Changing a minibinder against a kinesin light chain relative

The target, a Serendipita indica protein related to kinesin light chain, or possibly one domain of it: MNSLANTLHERGQLEEAEKIRREVLALRLEILGRQHLDTLSAMSSLACTLFDCGQLEEAEKMEQEVLALLLDILGRRHPASIRAMHNRAVTLYTRGQFEDVIQLVRPTMDLQDQILDKDHPDISDLEKLYIGAMSMQSRNCS

The starting binder, 71 residues long: SEAFEKMKKEVKGMSNKELKKADDAFDEAIEEAEESGDEELAEKLLELQPYWPYLVAAQRMKNANNGLDDD

Computed backbone of the complex, before any changes:
């Protein structure tokens, strides 16, 4: 009973967070436009809330758009692009799309010597997800 | 699995500092098992390796947004 009550409580908080984040995104789209970094940050925050709510398809679509624009504006090595890649990789991993994780992350792993901070948690997470995705494909390829 | 659900409960709610420490400890455990030749422990840790990074990364993703939700 207690775990069910805790789950319902957490879902109530997430629904309110989603509502607020949709309002923030709508305002930033109106004021700053779609390609502004603060608008993209709001899109990322909403995607994270959608992920926590279990709405993985919508989260992935938003993460794909955010990452595409950040790669275009800031490039693959920028910390904001790395964070967006991290979050998209987590969502793909959760959905069991391990080949997509590998294809997403491999170019960044190939730039290993040029990454500014190898100890950065987002870089470390990406490396481990990359290795984990390859392992999961190996275990499940039959 | 039962081990996966245990890890999931342990990671849930960890701060970014706690996640870093736990992730480093996992890496060190693998290195130590390999260096000591403890093949049973090394195999056990490698079996968990595809699951552990996901739990850590997912919690870090949540932590990045929790301050906005709690404010």
């Amino acid at each position: 009973m207690n775990s069910l009550a805790n789950t319902l409580h957490e879902r109530g908080q997430l629904e309110e967070a989603e509502k607020i984040r949709r309002e923030v995104l709508a305002l930033r789209l109106e004021i700053l436009g779609r390609q502004h970094l603060d608008t993209l940050s709001a899109m990322s925050s909403l995607a994270c809330t959608l992920f926590d709510c279990g709405q993985l398809e919508e989260a992935e679509k938003m993460e794909q758009e955010v990452l595409a624009l950040l790669l275009d504006i800031l490039g693959r090595r920028h910390p904001a692009s790395i964070r967006a890649m991290h979050n998209r990789a987590v969502t793909l991993y959760t959905r069991g799309q391990f080949e997509d994780v590998i294809q997403l992350v491999r170019p960044t792993m190939d730039l290993q010597d040029q990454i500014l901070d190898k100890d950065h948690p987002d870089i470390s997470d990406l490396e481990k997800l990359y290795i984990g995705a390859m392992s999961m494909q190996s275990r499940n390829c039959s | 699995s039962e081990a996966f659900e245990k890890m999931k409960k342990e990671v849930k709610g960890m701060s970014n500092k706690e996640l870093k420490k736990a992730d480093d400890a996992f890496d060190e455990a693998i290195e130590e098992a390999e260096e000591s030749g403890d093949e049973e422990l090394a195999e056990k840790l490698l079996e968990l390796q595809p699951y552990w990074p996901y739990l850590v990364a997912a919690q870090r993703m949540k932590n990045a947004n929790n301050g906005l939700d709690d404010d």

The site lies on target helices, where hydrophobic residues such as Phe51, Val90 and Met136 accompany charged ones such as Arg21, Asp125 and Lys128. The binder meets it mainly through helix 3. Every structure and binding outcome here is computed, and none is measured. Each step changes the best design so far and is compared with it.

Step 1. Binder Lys62, in helix 3, rests against target Asp52. Would Lys62Arg be expected to disrupt binding? Result: No, predicted binding looks undisturbed. Arginine forms a salt bridge with Asp52 and reaches target Cys48, but these bring no clear benefit, and the starting design stays.

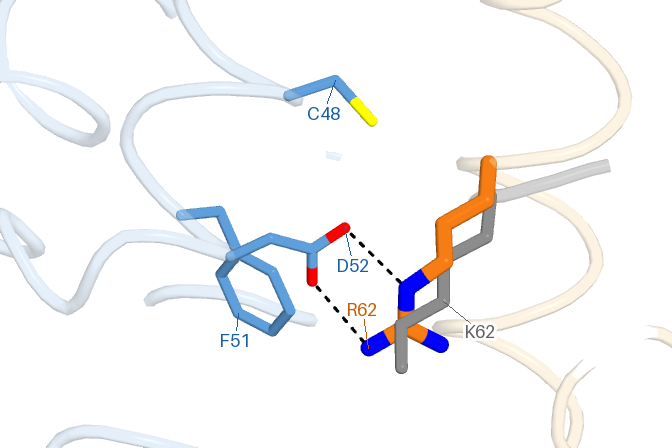
Lys62Arg beside target Cys48, Phe51 and Asp52, with the old side chain gray, the new one orange and target residues blue. Each close-up shows one of several predicted models, with close polar atoms joined by dashes; a bond that most other predictions lack is treated as absent in the text.

Step 2. Binder Arg60, in helix 3, packs against target Pro121 and forms a salt bridge with Asp125. Is Arg60Ala predicted to be harmful or helpful? Result: Very harmful, apparently, and it is dropped. No reliable bound arrangement emerges, probably because alanine has neither the reach nor the charge to engage Asp125.

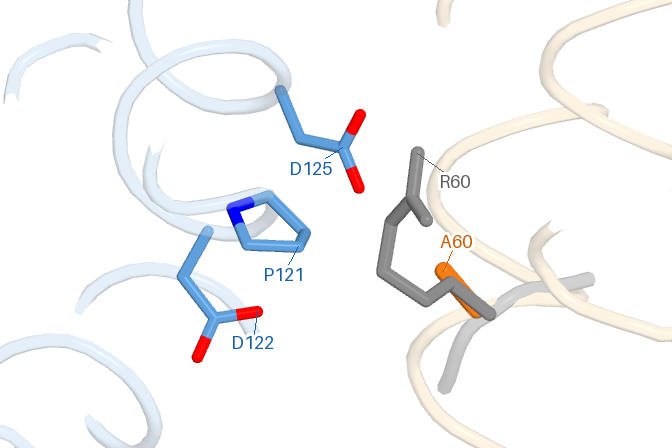
Arg60Ala with target Pro121, Asp122 and Asp125.

Step 3. Binder Ala58, in helix 3, only grazes target Val90. Is predicted binding better after Ala58Leu, or not? Result: Better, yes, and the change is carried forward. Leucine packs against target Phe51 and Val90, and likely fills hydrophobic space that alanine leaves open.

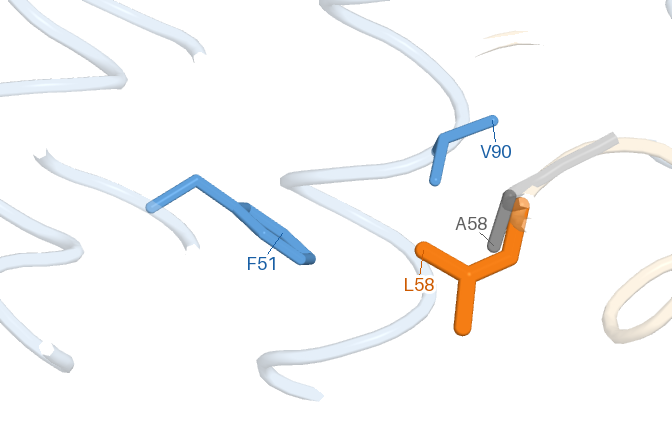
Ala58Leu with target Phe51 and Val90.

Step 4. Binder Arg60 still contacts target Pro121 and Asp125. Is the binder predicted to bind better with Arg60Ser? Result: No, far worse, so arginine stays. Serine merely brushes target Arg83, His86, Asp122 and Asp125. A short polar group seems unable to replace the salt bridge and packing.

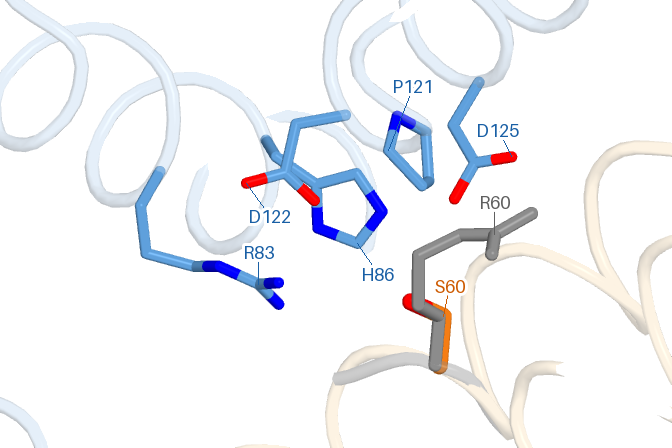
Arg60Ser with target Arg83, His86, Pro121, Asp122 and Asp125.

Step 5. Binder Asp23, in helix 2, forms a salt bridge with target Lys128. What happens to predicted affinity with Asp23Tyr? Result: It falls sharply, and the change is dropped. Tyrosine lies against Lys128, but the salt bridge goes, as does the one from binder Asp27. These losses may contribute, though they need not explain so large a fall.

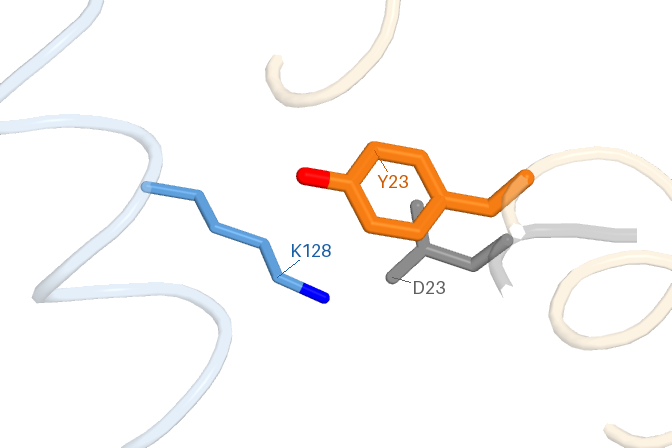
Asp23Tyr with target Lys128.

Step 6. Binder Leu68, in the terminal loop, has no lasting hold on the target. Would Leu68Tyr be expected to disrupt binding? Result: No, predicted binding is much the same, and leucine stays. Tyrosine hydrogen bonds to target Glu10, but a bond from a potentially mobile tail may be worth little.

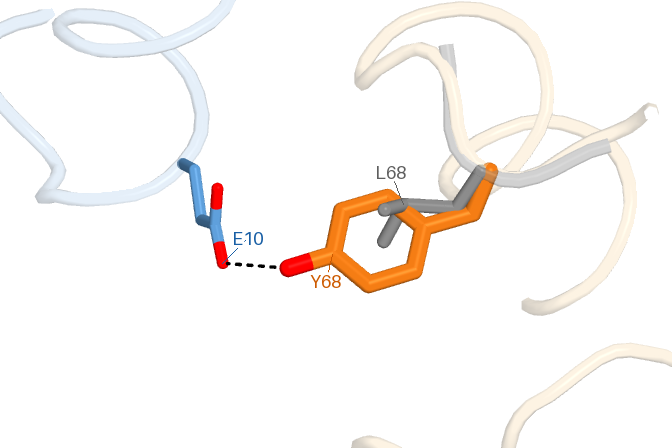
Leu68Tyr with target Glu10.

Step 7. Binder Ala57, in helix 3, sits against target Asp125 and Leu129. Is Ala57Met predicted to be harmful or helpful? Result: Very harmful, apparently, so alanine stays. The complex cannot be modelled with confidence. The helix probably lies too close to the target here to admit methionine.

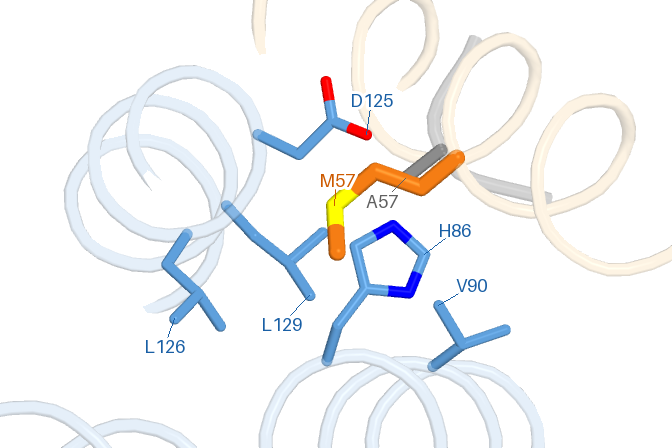
Ala57Met with target His86, Val90, Asp125, Leu126 and Leu129.

Step 8. Ala57Arg puts a positive charge at the same binder position, beside target Asp125 and Leu129. Is predicted binding better, or not? Result: It is far worse, and the change is dropped. No dependable complex emerges, suggesting that crowding outweighs any attraction to Asp125.

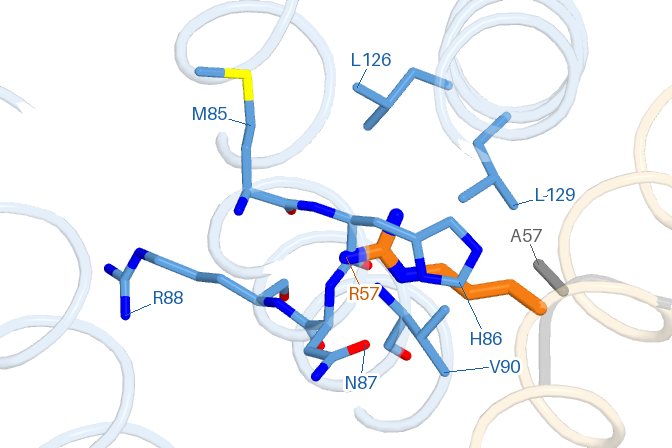
Ala57Arg laid onto the earlier design's pose, with target His86, Asn87, Val90 and Leu129 among the residues drawn.

Step 9. Binder Arg60 contacts target Pro121 and Asp125, while binder Ala64, further along helix 3, skims target Arg83. Is the binder predicted to bind better with Arg60Lys and Ala64Leu? Result: No, far worse, and neither is kept. Lysine retains the Asp125 salt bridge but loses the packing, while leucine still only skims Arg83. Charge alone may be insufficient at position 60, although the two effects cannot be separated.

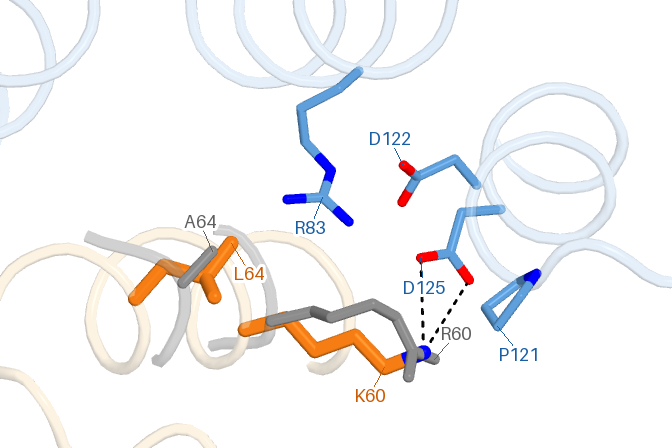
Arg60Lys and Ala64Leu with target Arg83, Pro121, Asp122 and Asp125.

Step 10. Binder Asp23 pairs with target Lys128, and binder Arg60 with target Asp125. How does predicted affinity respond to Asp23Ser with Arg60Gln? Result: It falls steeply, and both are dropped. The binder finds no convincing placement. Both new side chains are neutral, and losing Arg60 could be enough, but neither change is tested alone.

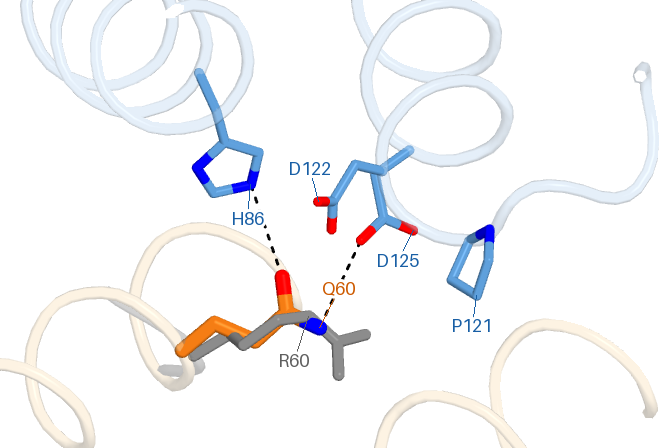
Arg60Gln with target His86, Pro121, Asp122 and Asp125.

Step 11. In binder helix 3, the Glu47 backbone hydrogen bonds to target Arg139, while Gln49 makes no consistent contact. Would Glu47Met with Gln49Tyr be expected to disrupt binding? Result: No, the pair enhances predicted binding and is carried forward. Methionine only grazes Arg139, while tyrosine packs against target Lys128 and Ile131. A ring covering their hydrocarbon portions is a plausible gain, but neither change can be credited alone.

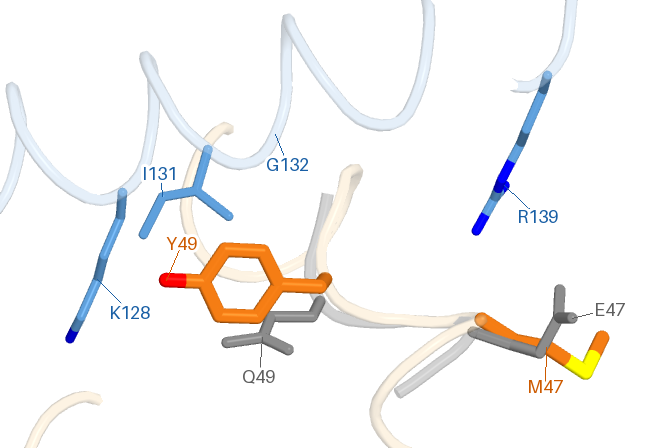
Gln49Tyr and Glu47Met with target Lys128, Ile131, Gly132 and Arg139.

Step 12. Binder Pro53, in helix 3, leans on target Lys128. Is Pro53Ala predicted to be harmful or helpful? Result: Helpful, apparently, and it is carried forward. Alanine keeps that contact. Binder Met47 gains packing and a backbone hydrogen bond with target Arg139, though binder Tyr54 loses touch with target Leu129. Removing proline may let the helix settle more comfortably.

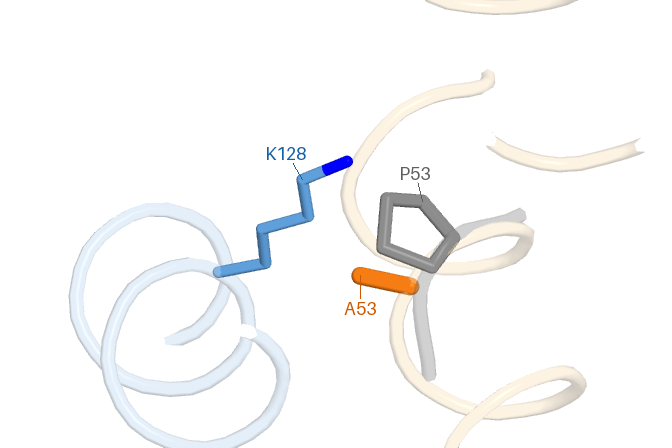
Pro53Ala with target Lys128.

Step 13. Binder Ala57 remains against target Asp125 and Leu129. Is predicted binding better after Ala57Trp, or not? Result: It is far worse, so alanine stays. No trustworthy bound structure emerges, and the bulky rings presumably cannot fit between binder and target.

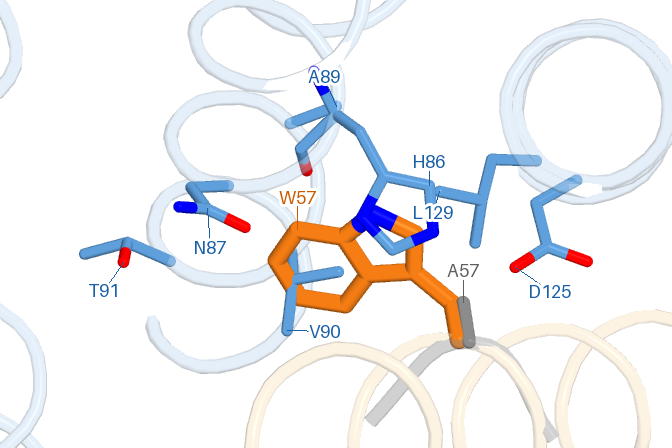
Ala57Trp laid onto the earlier design's pose, with target His86, Val90, Asp125 and Leu129 among the residues drawn.

Step 14. Binder Asn65, late in helix 3, hydrogen bonds to target Arg21 and touches Cys48. Binder Asp70, in the tail, has no steady partner. Is the binder predicted to bind better with Asn65Glu and Asp70Glu? Result: No, about the same, and neither is kept. Glu65 keeps the backbone bond to Arg21 and bonds to target Ser44, Ser45 and Asn87, while Glu70 stays free. The cost of taking a charge out of water may offset the new bonds.

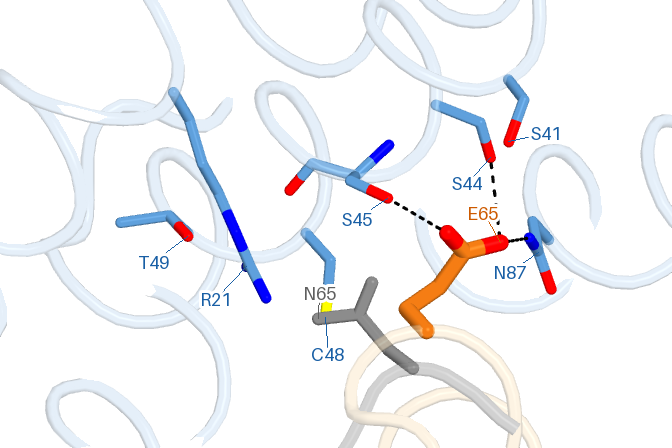
Asn65Glu with target Arg21, Ser44, Ser45, Cys48 and Asn87 among the residues drawn.

Step 15. Binder Asp23 pairs with target Lys128 but lies near the like charge of Asp125. Binder Asp71, in the tail, makes no lasting contact. What happens to predicted affinity with Asp23Trp and Asp71Met? Result: It holds steady, and neither is kept. Tryptophan rests on Lys128, and methionine stays unengaged. The salt bridges from binder positions 23 and 27 vanish, just as with Asp23Tyr, so they are not always needed. The contacts do not explain the differing outcomes.

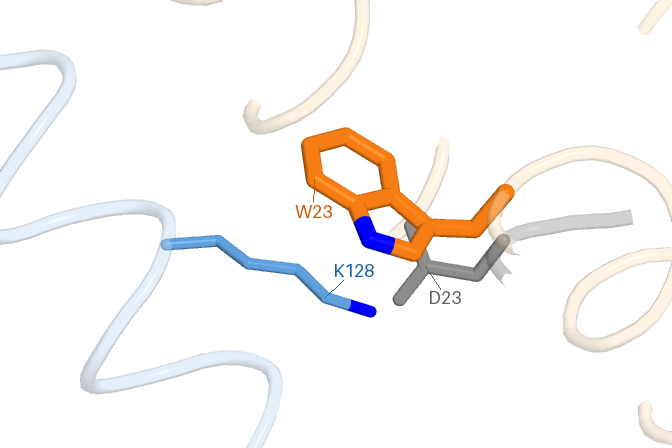
Asp23Trp with target Lys128.

Step 16. Binder Tyr51, in helix 3, lies against target Met136. Would Tyr51Asp be expected to disrupt binding? Result: Yes, predicted binding weakens, and tyrosine stays. Aspartate finds no steady partner, and binder Met47 and Tyr49 lose their packing with target Arg139 and Ile131, respectively. A short, charged side chain probably makes poor cover for methionine.

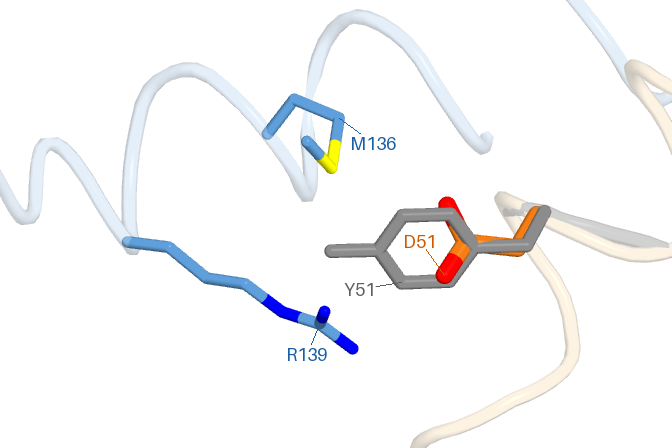
Tyr51Asp with target Met136 and Arg139.

Step 17. The methyl group of binder Ala57 meets target Asp125 and Leu129. Is Ala57Gly predicted to be harmful or helpful? Result: Very harmful, apparently, and it is dropped. Glycine just brushes target His86 and Val90, and binder Asn65 loses its bonds to target Arg21. Glycine may leave a gap and loosen the helix, so this position seems to need a close fit.

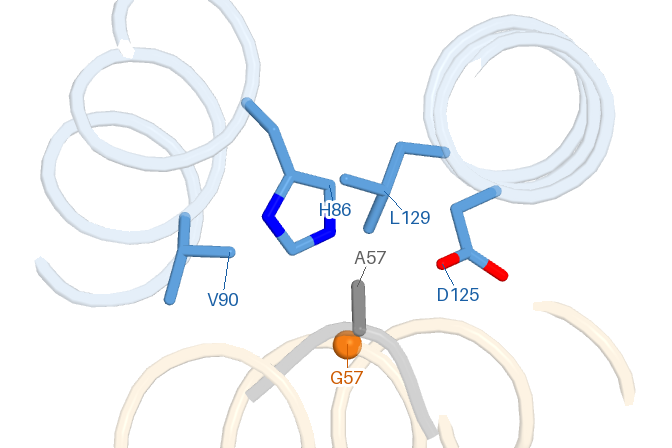
Ala57Gly with target His86, Val90, Asp125 and Leu129.

Step 18. Binder Tyr54, in helix 3, packs against target Tyr93 and Thr94 and hydrogen bonds to the latter. Binder Arg60 contacts target Pro121 and Asp125. Is predicted binding better after Tyr54His with Arg60Ser, or not? Result: It is far worse, and neither is kept. Histidine preserves those tyrosine contacts and serine hydrogen bonds to Asp125, but the binder shifts and its Asn65 releases target Arg21. Arg60Ser alone is very damaging in step 4, so histidine need not be the cause.

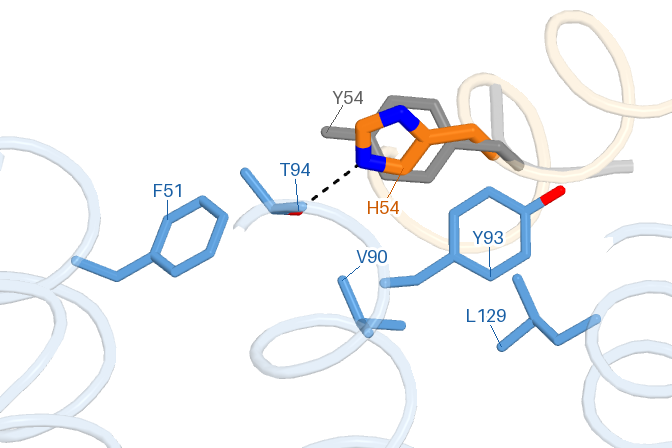
Tyr54His with target Phe51, Val90, Tyr93, Thr94 and Leu129.

The best design overall comes from step 12 and carries Glu47Met, Gln49Tyr, Pro53Ala and Ala58Leu. It is predicted to bind far better than the start, with a confidently modelled interface.

Its sequence: SEAFEKMKKEVKGMSNKELKKADDAFDEAIEEAEESGDEELAEKLLMLYPYWAYLVALQRMKNANNGLDDD

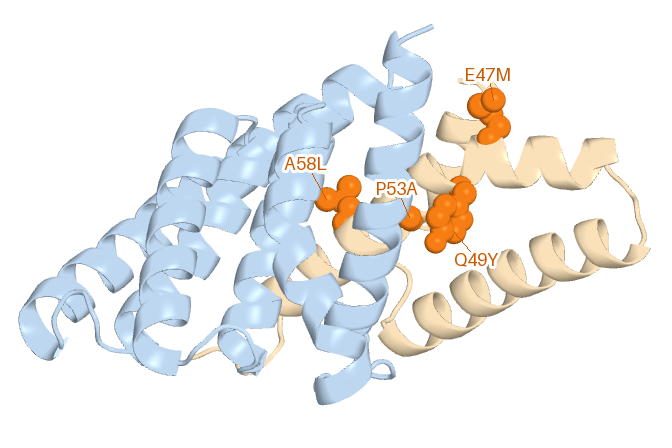
The whole final complex, with the target pale blue, the binder pale orange and side chains that differ from the start as orange spheres.

The predictions favor a closely fitted helix 3, with arginine at binder position 60 against target Pro121 and Asp125, and alanine at 57 against Asp125 and Leu129. They favor leucine at binder 58 for target Phe51 and Val90, tyrosine at 51 for target Met136, and alanine over proline at 53. Tyr49, against target Lys128 and Ile131, is favored together with Met47. Binder Pro50, Tyr54 and Met61 also carry the interface, though none is varied alone.

Added polar contacts at binder 62, 65 and 68 bring no clear predicted gain, and the evidence at 23 is mixed. The predictions argue against replacing Arg60, making position 57 larger or smaller, or putting aspartate at 51.